User: Which surface of the target does this binder cover? The target is a flavin reductase from Hyphomicrobiales, and the binder is a 78-residue minibinder.

Target: MADARDLFRLGMRRVSGTVTVVTTTGPDGERRGVTATAFCSLSADPPSVLACINRETWVGQLAPVSGNFCINVLSADQQDVAEVFAGRAGLAAGERFGVGRWHQGASGAPVLEGALVSFDCRLDKAVDHATHVILIGAVIETVTEEDPGDALIYADGHFTRPAAPLPMAASA

Starting binder: GKSKEDYPGENEEDHLEFLELLKKFVIARTKKYLDAEENGTEKERKEEKKFYLERMEYAKKYLAEGIERLKKYLKENN

Folding the sequences together gives this model.
């Protein structure tokens, strides 16, 4: 018989997620980042977002204390960045920033150049729950690219991009 | 597949590294707070004080958790 955790994991594989890299800094400018799909908009007024981060990551431990983070929403051509920050390349935490190009955002957090969009945040609230922390951010800068391409999507164990748009109803 | 570099507190050495960073963060944030108190506008002082106190509550919580992990490790390895 499958237990509740197994059924939960199987169900979550059916859910498509926008791929992000959530970044923060340590006290001497140490750059840390982790790939995450648990991101959503929270409010437009004031501009607010959240991300759910495993507490057993550097970002999950540091961001509640540093008070800054950036949610870098990846474009489809940035799968290599997603894989590195998911730990698949075996690189040390600071060495991961050698993949992709980054600048320091207004919050101090690393902002990924070429991302679909980045939400650079001052932390508003951190809420611990079970294995994760919810980082609620007040967005101090929204960074966009003129021609960002498609979003990077994670579904059913693999990276993909959005499918072709569904047919529109005929216009009047 | 996470590496140990992604996993502060996965073992006691990672936990000690986290505590060193936490110590440095507390000192750095305290310096920023004191600078705002000395040199900031009224608005900057109020905002930085609130931000500082909130960050220190998280630092206190995670420090306490770290100490408990180290105490457990020492008991299990005596």
């Amino acid at each position: 018989m499958a237990d509740a955790r197994d059924l939960f994991r199987l169900g979550m594989r059916r859910v498509s997620g926008t791929v992000t890299v959530v970044t923060t800094t340590g006290p001497d400018g140490e750059r840390r980042g982790v790939t995450a799909t648990a991101f959503c908009s929270l409010s437009a007024d004031p501009p607010s977002v959240l991300a759910c981060i495993n507490r057993e990551t550097w970002v999950g431990q540091l961001a509640p204390v540093s008070g800054n983070f950036c949610i870098n929403v990846l474009s489809a051509d940035q799968q290599d960045v997603a894989e590195v920050f998911a730990g698949r390349a075996g690189l040390a935490a600071g060495e991961r920033f050698g993949v992709g190009r980054w600048h320091q955002g207004a919050s101090g957090a690393p902002v990924l150049e070429g991302a679909l969009v980045s939400f650079d945040c001052r932390l508003d609230k951190a809420v611990d729950h079970a294995t994760h922390v919810i980082l609620i951010g007040a967005v101090i800068e929204t960074v966009t690219e003129e021609d960002p391409g498609d979003a990077l999507i994670y579904a059913d164990g693999h990276f993909t991009r959005p499918a072709a748009p569904l047919p529109m109803a005929a216009s009047a | 597949g996470k590496s140990k570099e992604d996993y502060p507190g996965e073992n006691e050495e990672d936990h000690l590294e986290f505590l060193e960073l936490l110590k440095k963060f507390v000192i750095a944030r305290t310096k920023k707070y004191l600078d705002a108190e000395e040199n900031g506008t009224e608005k900057e002082r109020k905002e930085e004080k609130k931000f500082y106190l909130e960050r220190m509550e998280y630092a206190k919580k995670y420090l306490a958790e770290g100490i408990e992990r180290l105490k457990k490790y020492l008991k299990e390895n005596n």

Model: It covers a largely helical stretch of the target from Trp58 to Ser66, along with nearby loops and the strand running from Arg122 to Asp128. The binder meets this surface with an N-terminal loop and two helices. All structures and binding changes here are computed, and none is confirmed by measurement. Each mutant carries one swap and is compared with the working design, meaning the best version so far.

User: Is binding enhanced by Phe25→Asn in the binder's first helix?

Model: No, predicted binding is essentially unaltered. Phenylalanine rests against the target's Pro27, Val65 and Ser66, while the smaller asparagine keeps only Ser66. Nearby, binder Ala28 reaches target Pro27 and binder Lys24 pairs with target Glu30, which may compensate. The starting binder remains the working design.

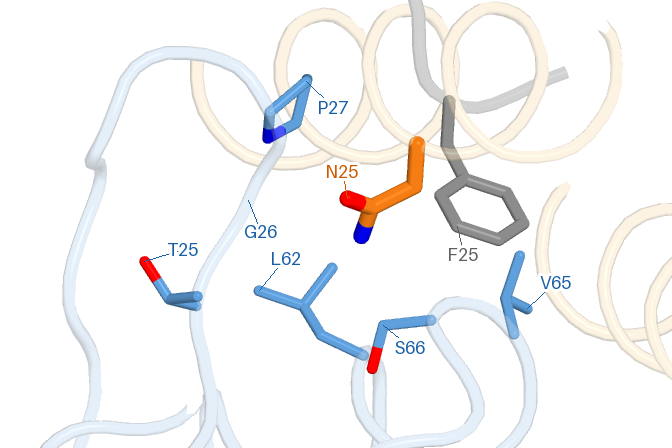
Phe25→Asn near target Pro27, Val65 and Ser66, with the old side chain gray, the new one orange and target residues blue. Throughout, dashed lines are the polar contacts of just the one model drawn; the discussion ignores those that don't recur across predictions.

User: I'm deciding whether to order Arg55→Phe, in the second helix. Does it bind better or worse?

Model: Worse; predicted binding drops, so arginine stays. The binder's Arg55 hydrogen-bonds to the backbone of target Pro64 and lies against Val65 and Gly67. A phenyl ring cannot donate that bond, but its placement is too uncertain to say what it does instead.

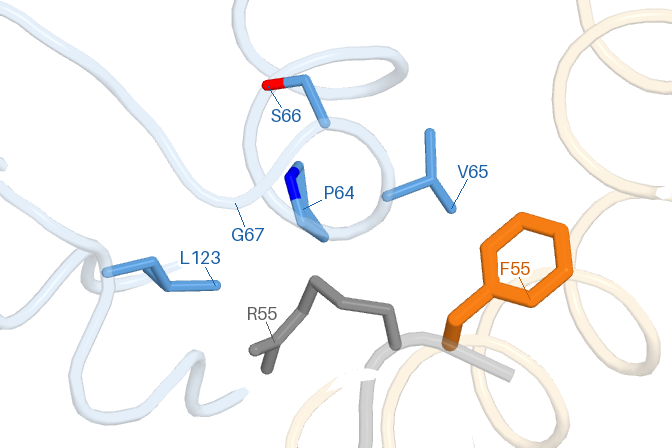
Binder Arg55→Phe beside target Pro64, Val65 and Gly67.

User: Does Lys61→Arg, in the same helix, outperform the working design?

Model: No, they are predicted to perform alike. Both side chains form a salt bridge with target Asp128, so either positive group seems to serve. Lysine is retained.

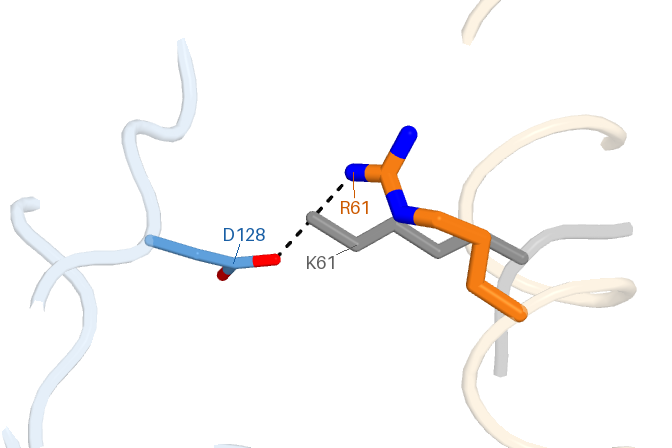
Lys61→Arg next to target Asp128.

User: Could Phe25→Met boost affinity?

Model: Yes, it is expected to boost binding. Methionine keeps the contacts with target Pro27, Val65 and Ser66 and adds Leu62. The shifts elsewhere match those seen with asparagine, so the gain plausibly comes from a flexible, nonpolar chain fitting this patch more closely. Met25 enters the working design.

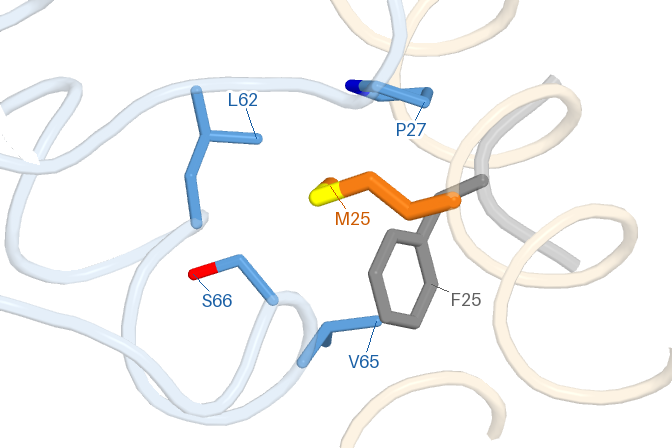
Phe25→Met among target Pro27, Leu62, Val65 and Ser66.

User: Is binding enhanced by Phe51→Glu in the second helix?

Model: No, it is diminished in the prediction. The ring covers target Gly67 and Arg122, whereas glutamate only grazes Gly67 and forms no salt bridge with the arginine. A broad packing surface appears more useful here than an opposite charge, and Phe51 stays.

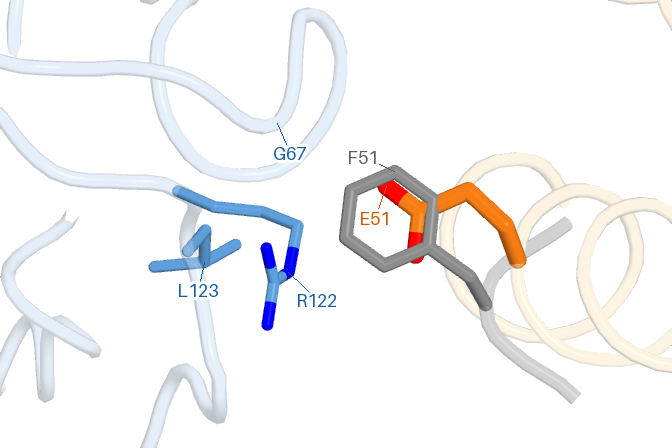
Phe51→Glu by target Gly67, Arg122 and Leu123.

User: Would Glu5→Ser, in the binder's N-terminal loop, bind better or worse?

Model: Better; modelled binding improves. Both residues hydrogen-bond to target Trp58 through their own backbone. Serine gives up a contact with target Ala92, while the neighbouring binder Asp6 gains a backbone-to-backbone bond with Trp58. A small, uncharged residue may let the loop settle more comfortably, though that new bond need not be the cause. Ser5 is carried forward.

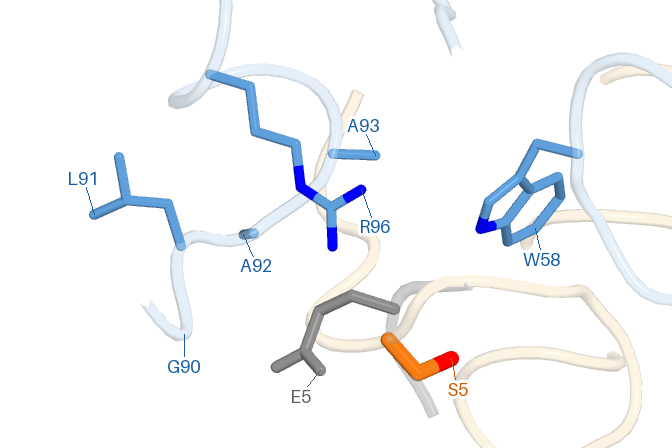
Glu5→Ser with target Trp58, Ala92 and Arg96.

User: Does Met25→Phe outperform the working design that now carries Ser5?

Model: No, it is predicted to underperform by a wide margin. The ring touches target Gly26 and Pro27 and keeps Val65 and Ser66, but loses Leu62. Binder Arg29 also loses its hydrogen bond to target Ser66, and binder Lys24 its salt bridge with target Glu30. The rigid ring seems to fit less well and unsettle its neighbours, so methionine stays.

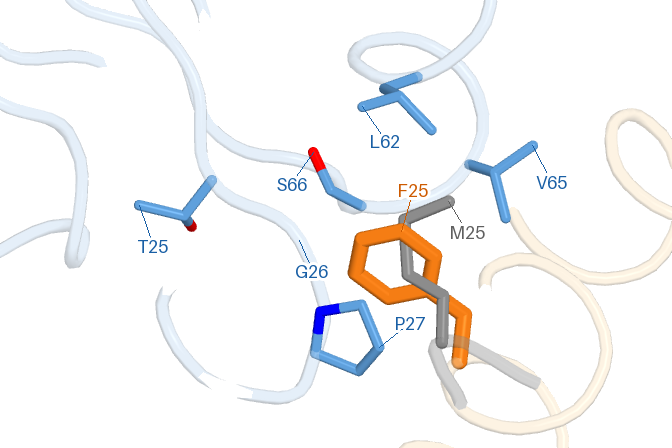
Met25→Phe amid target Gly26, Pro27, Leu62, Val65 and Ser66.

User: Could Asp6→Asn, in the binder's loop, boost affinity?

Model: No, binding is expected to stay level. The salt bridge with target Arg96 becomes a hydrogen bond, and the backbone bond to target Trp58 disappears. Neither the charge nor that backbone bond looks essential. The working design keeps Asp6.

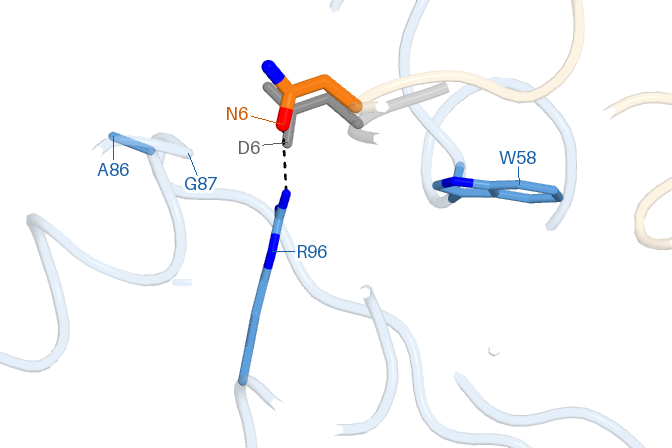
Asp6→Asn near target Trp58 and Arg96.

User: Is binding enhanced by Glu48→Gln in the second helix?

Model: No, computed binding is diminished. Glutamate forms a salt bridge with target Arg122, while glutamine finds no lasting contact with the target. Since the two are similar in size, the negative charge is probably what matters. Glu48 remains.

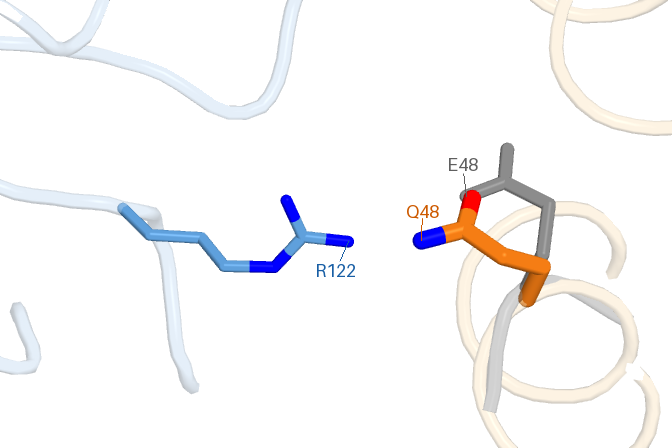
Glu48→Gln beside target Arg122.

User: If I order the binder with Arg55→Met, should I expect better or worse binding?

Model: Worse; binding drops in the prediction. Methionine still lies against target Val65, but lacks arginine's bond to the Pro64 backbone and its current contact with Leu123. Contacts along the binder's first helix rearrange too. Both nonpolar replacements fall short, suggesting that this position needs arginine's hydrogen-bonding tip, and it is kept.

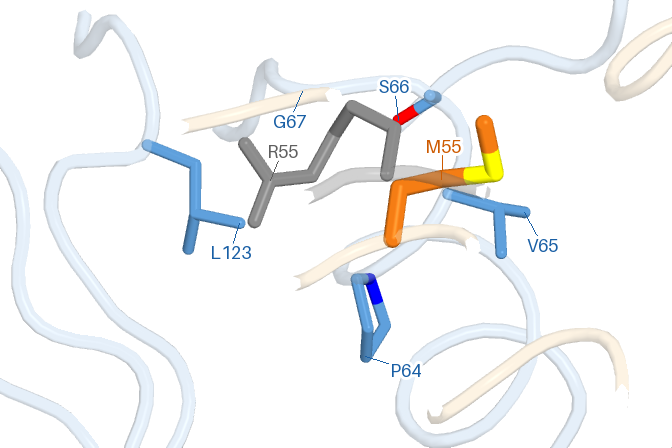
Binder Arg55→Met alongside target Pro64, Val65 and Leu123.

User: Does Arg69→Ala, further along the second helix, outperform the working design?

Model: No, it is predicted to underperform. In the working design, Arg69 only brushes target Gln61, and alanine makes no stable contact. Elsewhere, binder Pro8 leaves target Gln61 and binder Arg29 loses its bond to target Ser66. The local contacts don't explain the drop, so the effect may be indirect. Arg69 stays.

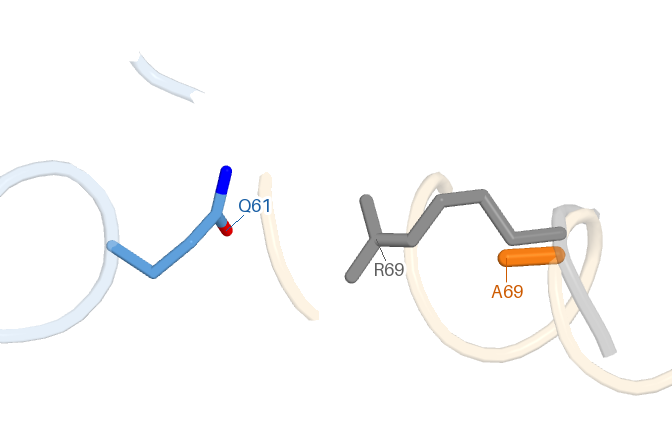
Arg69→Ala near target Gln61.

User: Could Asp6→Gly boost binding?

Model: No, modelled binding stays level. Glycine loses the salt bridge with target Arg96, but keeps the backbone bond to target Trp58 and adds a second bond to that residue. Taken with the asparagine mutant, this suggests a tolerant position where polar contacts can be traded. Asp6 is left in place.

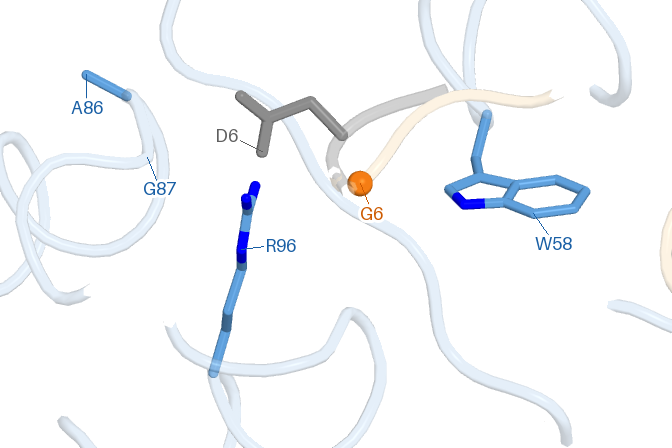
Asp6→Gly with target Trp58 and Arg96.

User: Is binding enhanced by Leu21→Glu in the first helix?

Model: No, predicted binding is diminished. Leucine sits against target Glu30 and Leu62. Glutamate touches target Trp58 and Leu62 and gains a salt bridge with Arg32, but the binder's Ser5, Phe18 and Lys24 lose their respective contacts with target Trp58, Leu62 and Asp28. Placing a charge among nonpolar side chains probably costs more than the new pairing returns. Leu21 is retained.

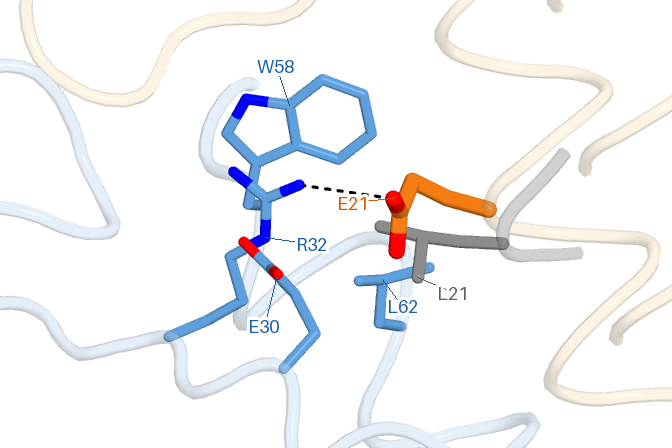
Leu21→Glu among target Glu30, Arg32, Trp58 and Leu62.

User: I'm considering Arg29→Tyr, also in the first helix. Does it bind better or worse?

Model: Much worse; computed binding drops sharply. Arginine bonds to the backbone of target Ser66 and sits near the like-charged Arg122. Tyrosine lies against target Val65 and Ser66 and bonds to both backbones, which looks attractive. However, binder Lys24 loses its contacts with target Pro27 and Glu30. The ring may displace the helix, though the contacts don't account for so large a drop. Arg29 stays.

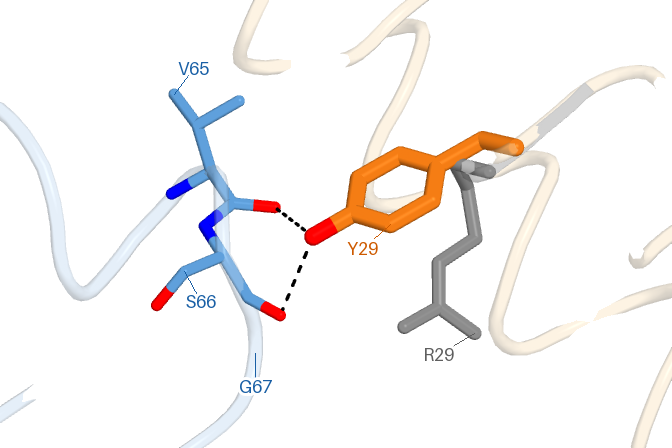
Arg29→Tyr by target Val65, Ser66 and Gly67.

User: Does Phe18→Leu, in the same helix, outperform the working design?

Model: Yes, it is predicted to outperform it. Leucine keeps the ring's contacts with target Trp58 and Gln61 and gives up Leu62. Binder Leu21 now reaches target Pro27 and binder Tyr58 bonds to the backbone of target Asp128, while a few other contacts lapse. A smaller nonpolar side chain may let the helices seat better. Leu18 joins the working design.

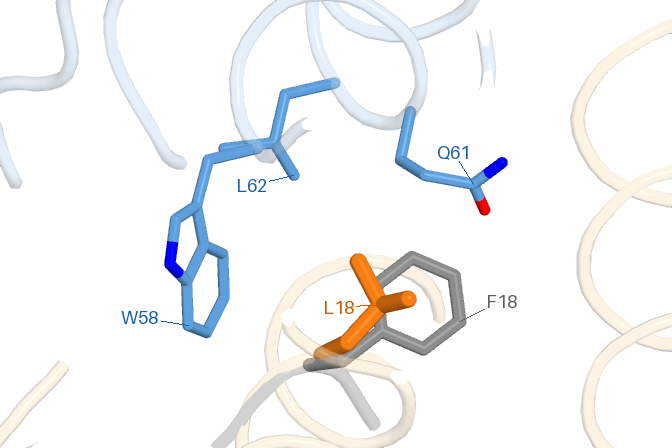
Phe18→Leu beside target Trp58, Gln61 and Leu62.

User: Could Tyr58→Phe, in the binder's second helix, boost affinity?

Model: Yes, a boost is predicted. The ring still rests on target Pro64, Ala126 and Asp128, while removing the hydroxyl removes the hydrogen bonds to the Ala126 and Asp128 backbones. A hydroxyl must shed water to enter an interface, and these bonds may not have repaid that cost. Phe58 is adopted.

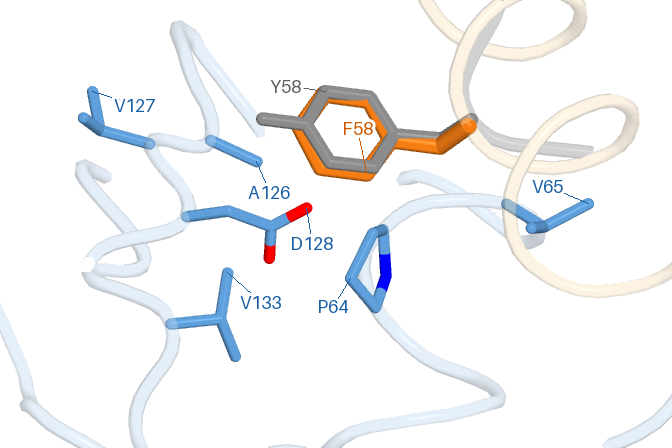
Tyr58→Phe against target Pro64, Ala126 and Asp128.

User: Which design ranks best overall?

Model: The one combining Glu5→Ser, Phe18→Leu, Phe25→Met and Tyr58→Phe. It is predicted to bind far better than the starting binder, and its interface is modelled with confidence.

Final binder: GKSKSDYPGENEEDHLELLELLKKMVIARTKKYLDAEENGTEKERKEEKKFYLERMEFAKKYLAEGIERLKKYLKENN

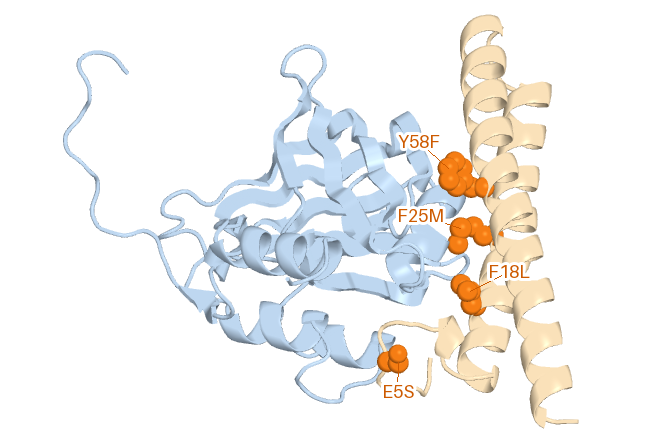
The whole final complex, with the target pale blue, the binder pale orange and the side chains that differ from the start as orange spheres.

User: What does this target want from a binder?

Model: The predictions favor well-fitted nonpolar side chains over the target's helical stretch and neighbouring strand. On the binder, that means leucine at 18 against target Trp58, leucine at 21 and flexible methionine at 25 against target Leu62, and phenylalanines at 51 and 58 over target Gly67 and Pro64 respectively.

Around that core, they favor a negative charge at binder position 48 for target Arg122, and arginine at binder position 55 for the backbone of target Pro64. Within the binder, serine is preferred to glutamate at 5, and the arginines at 29 and 69 are worth keeping for less clear reasons. Position 6 tolerates asparagine or glycine, and 61 accepts lysine or arginine.

The predictions argue against aromatic rings at binder positions 18, 25, 29 and 55, glutamate at 21 or 51, and a ring hydroxyl at 58. In these models, an added hydrogen bond or salt bridge is no guarantee of tighter binding.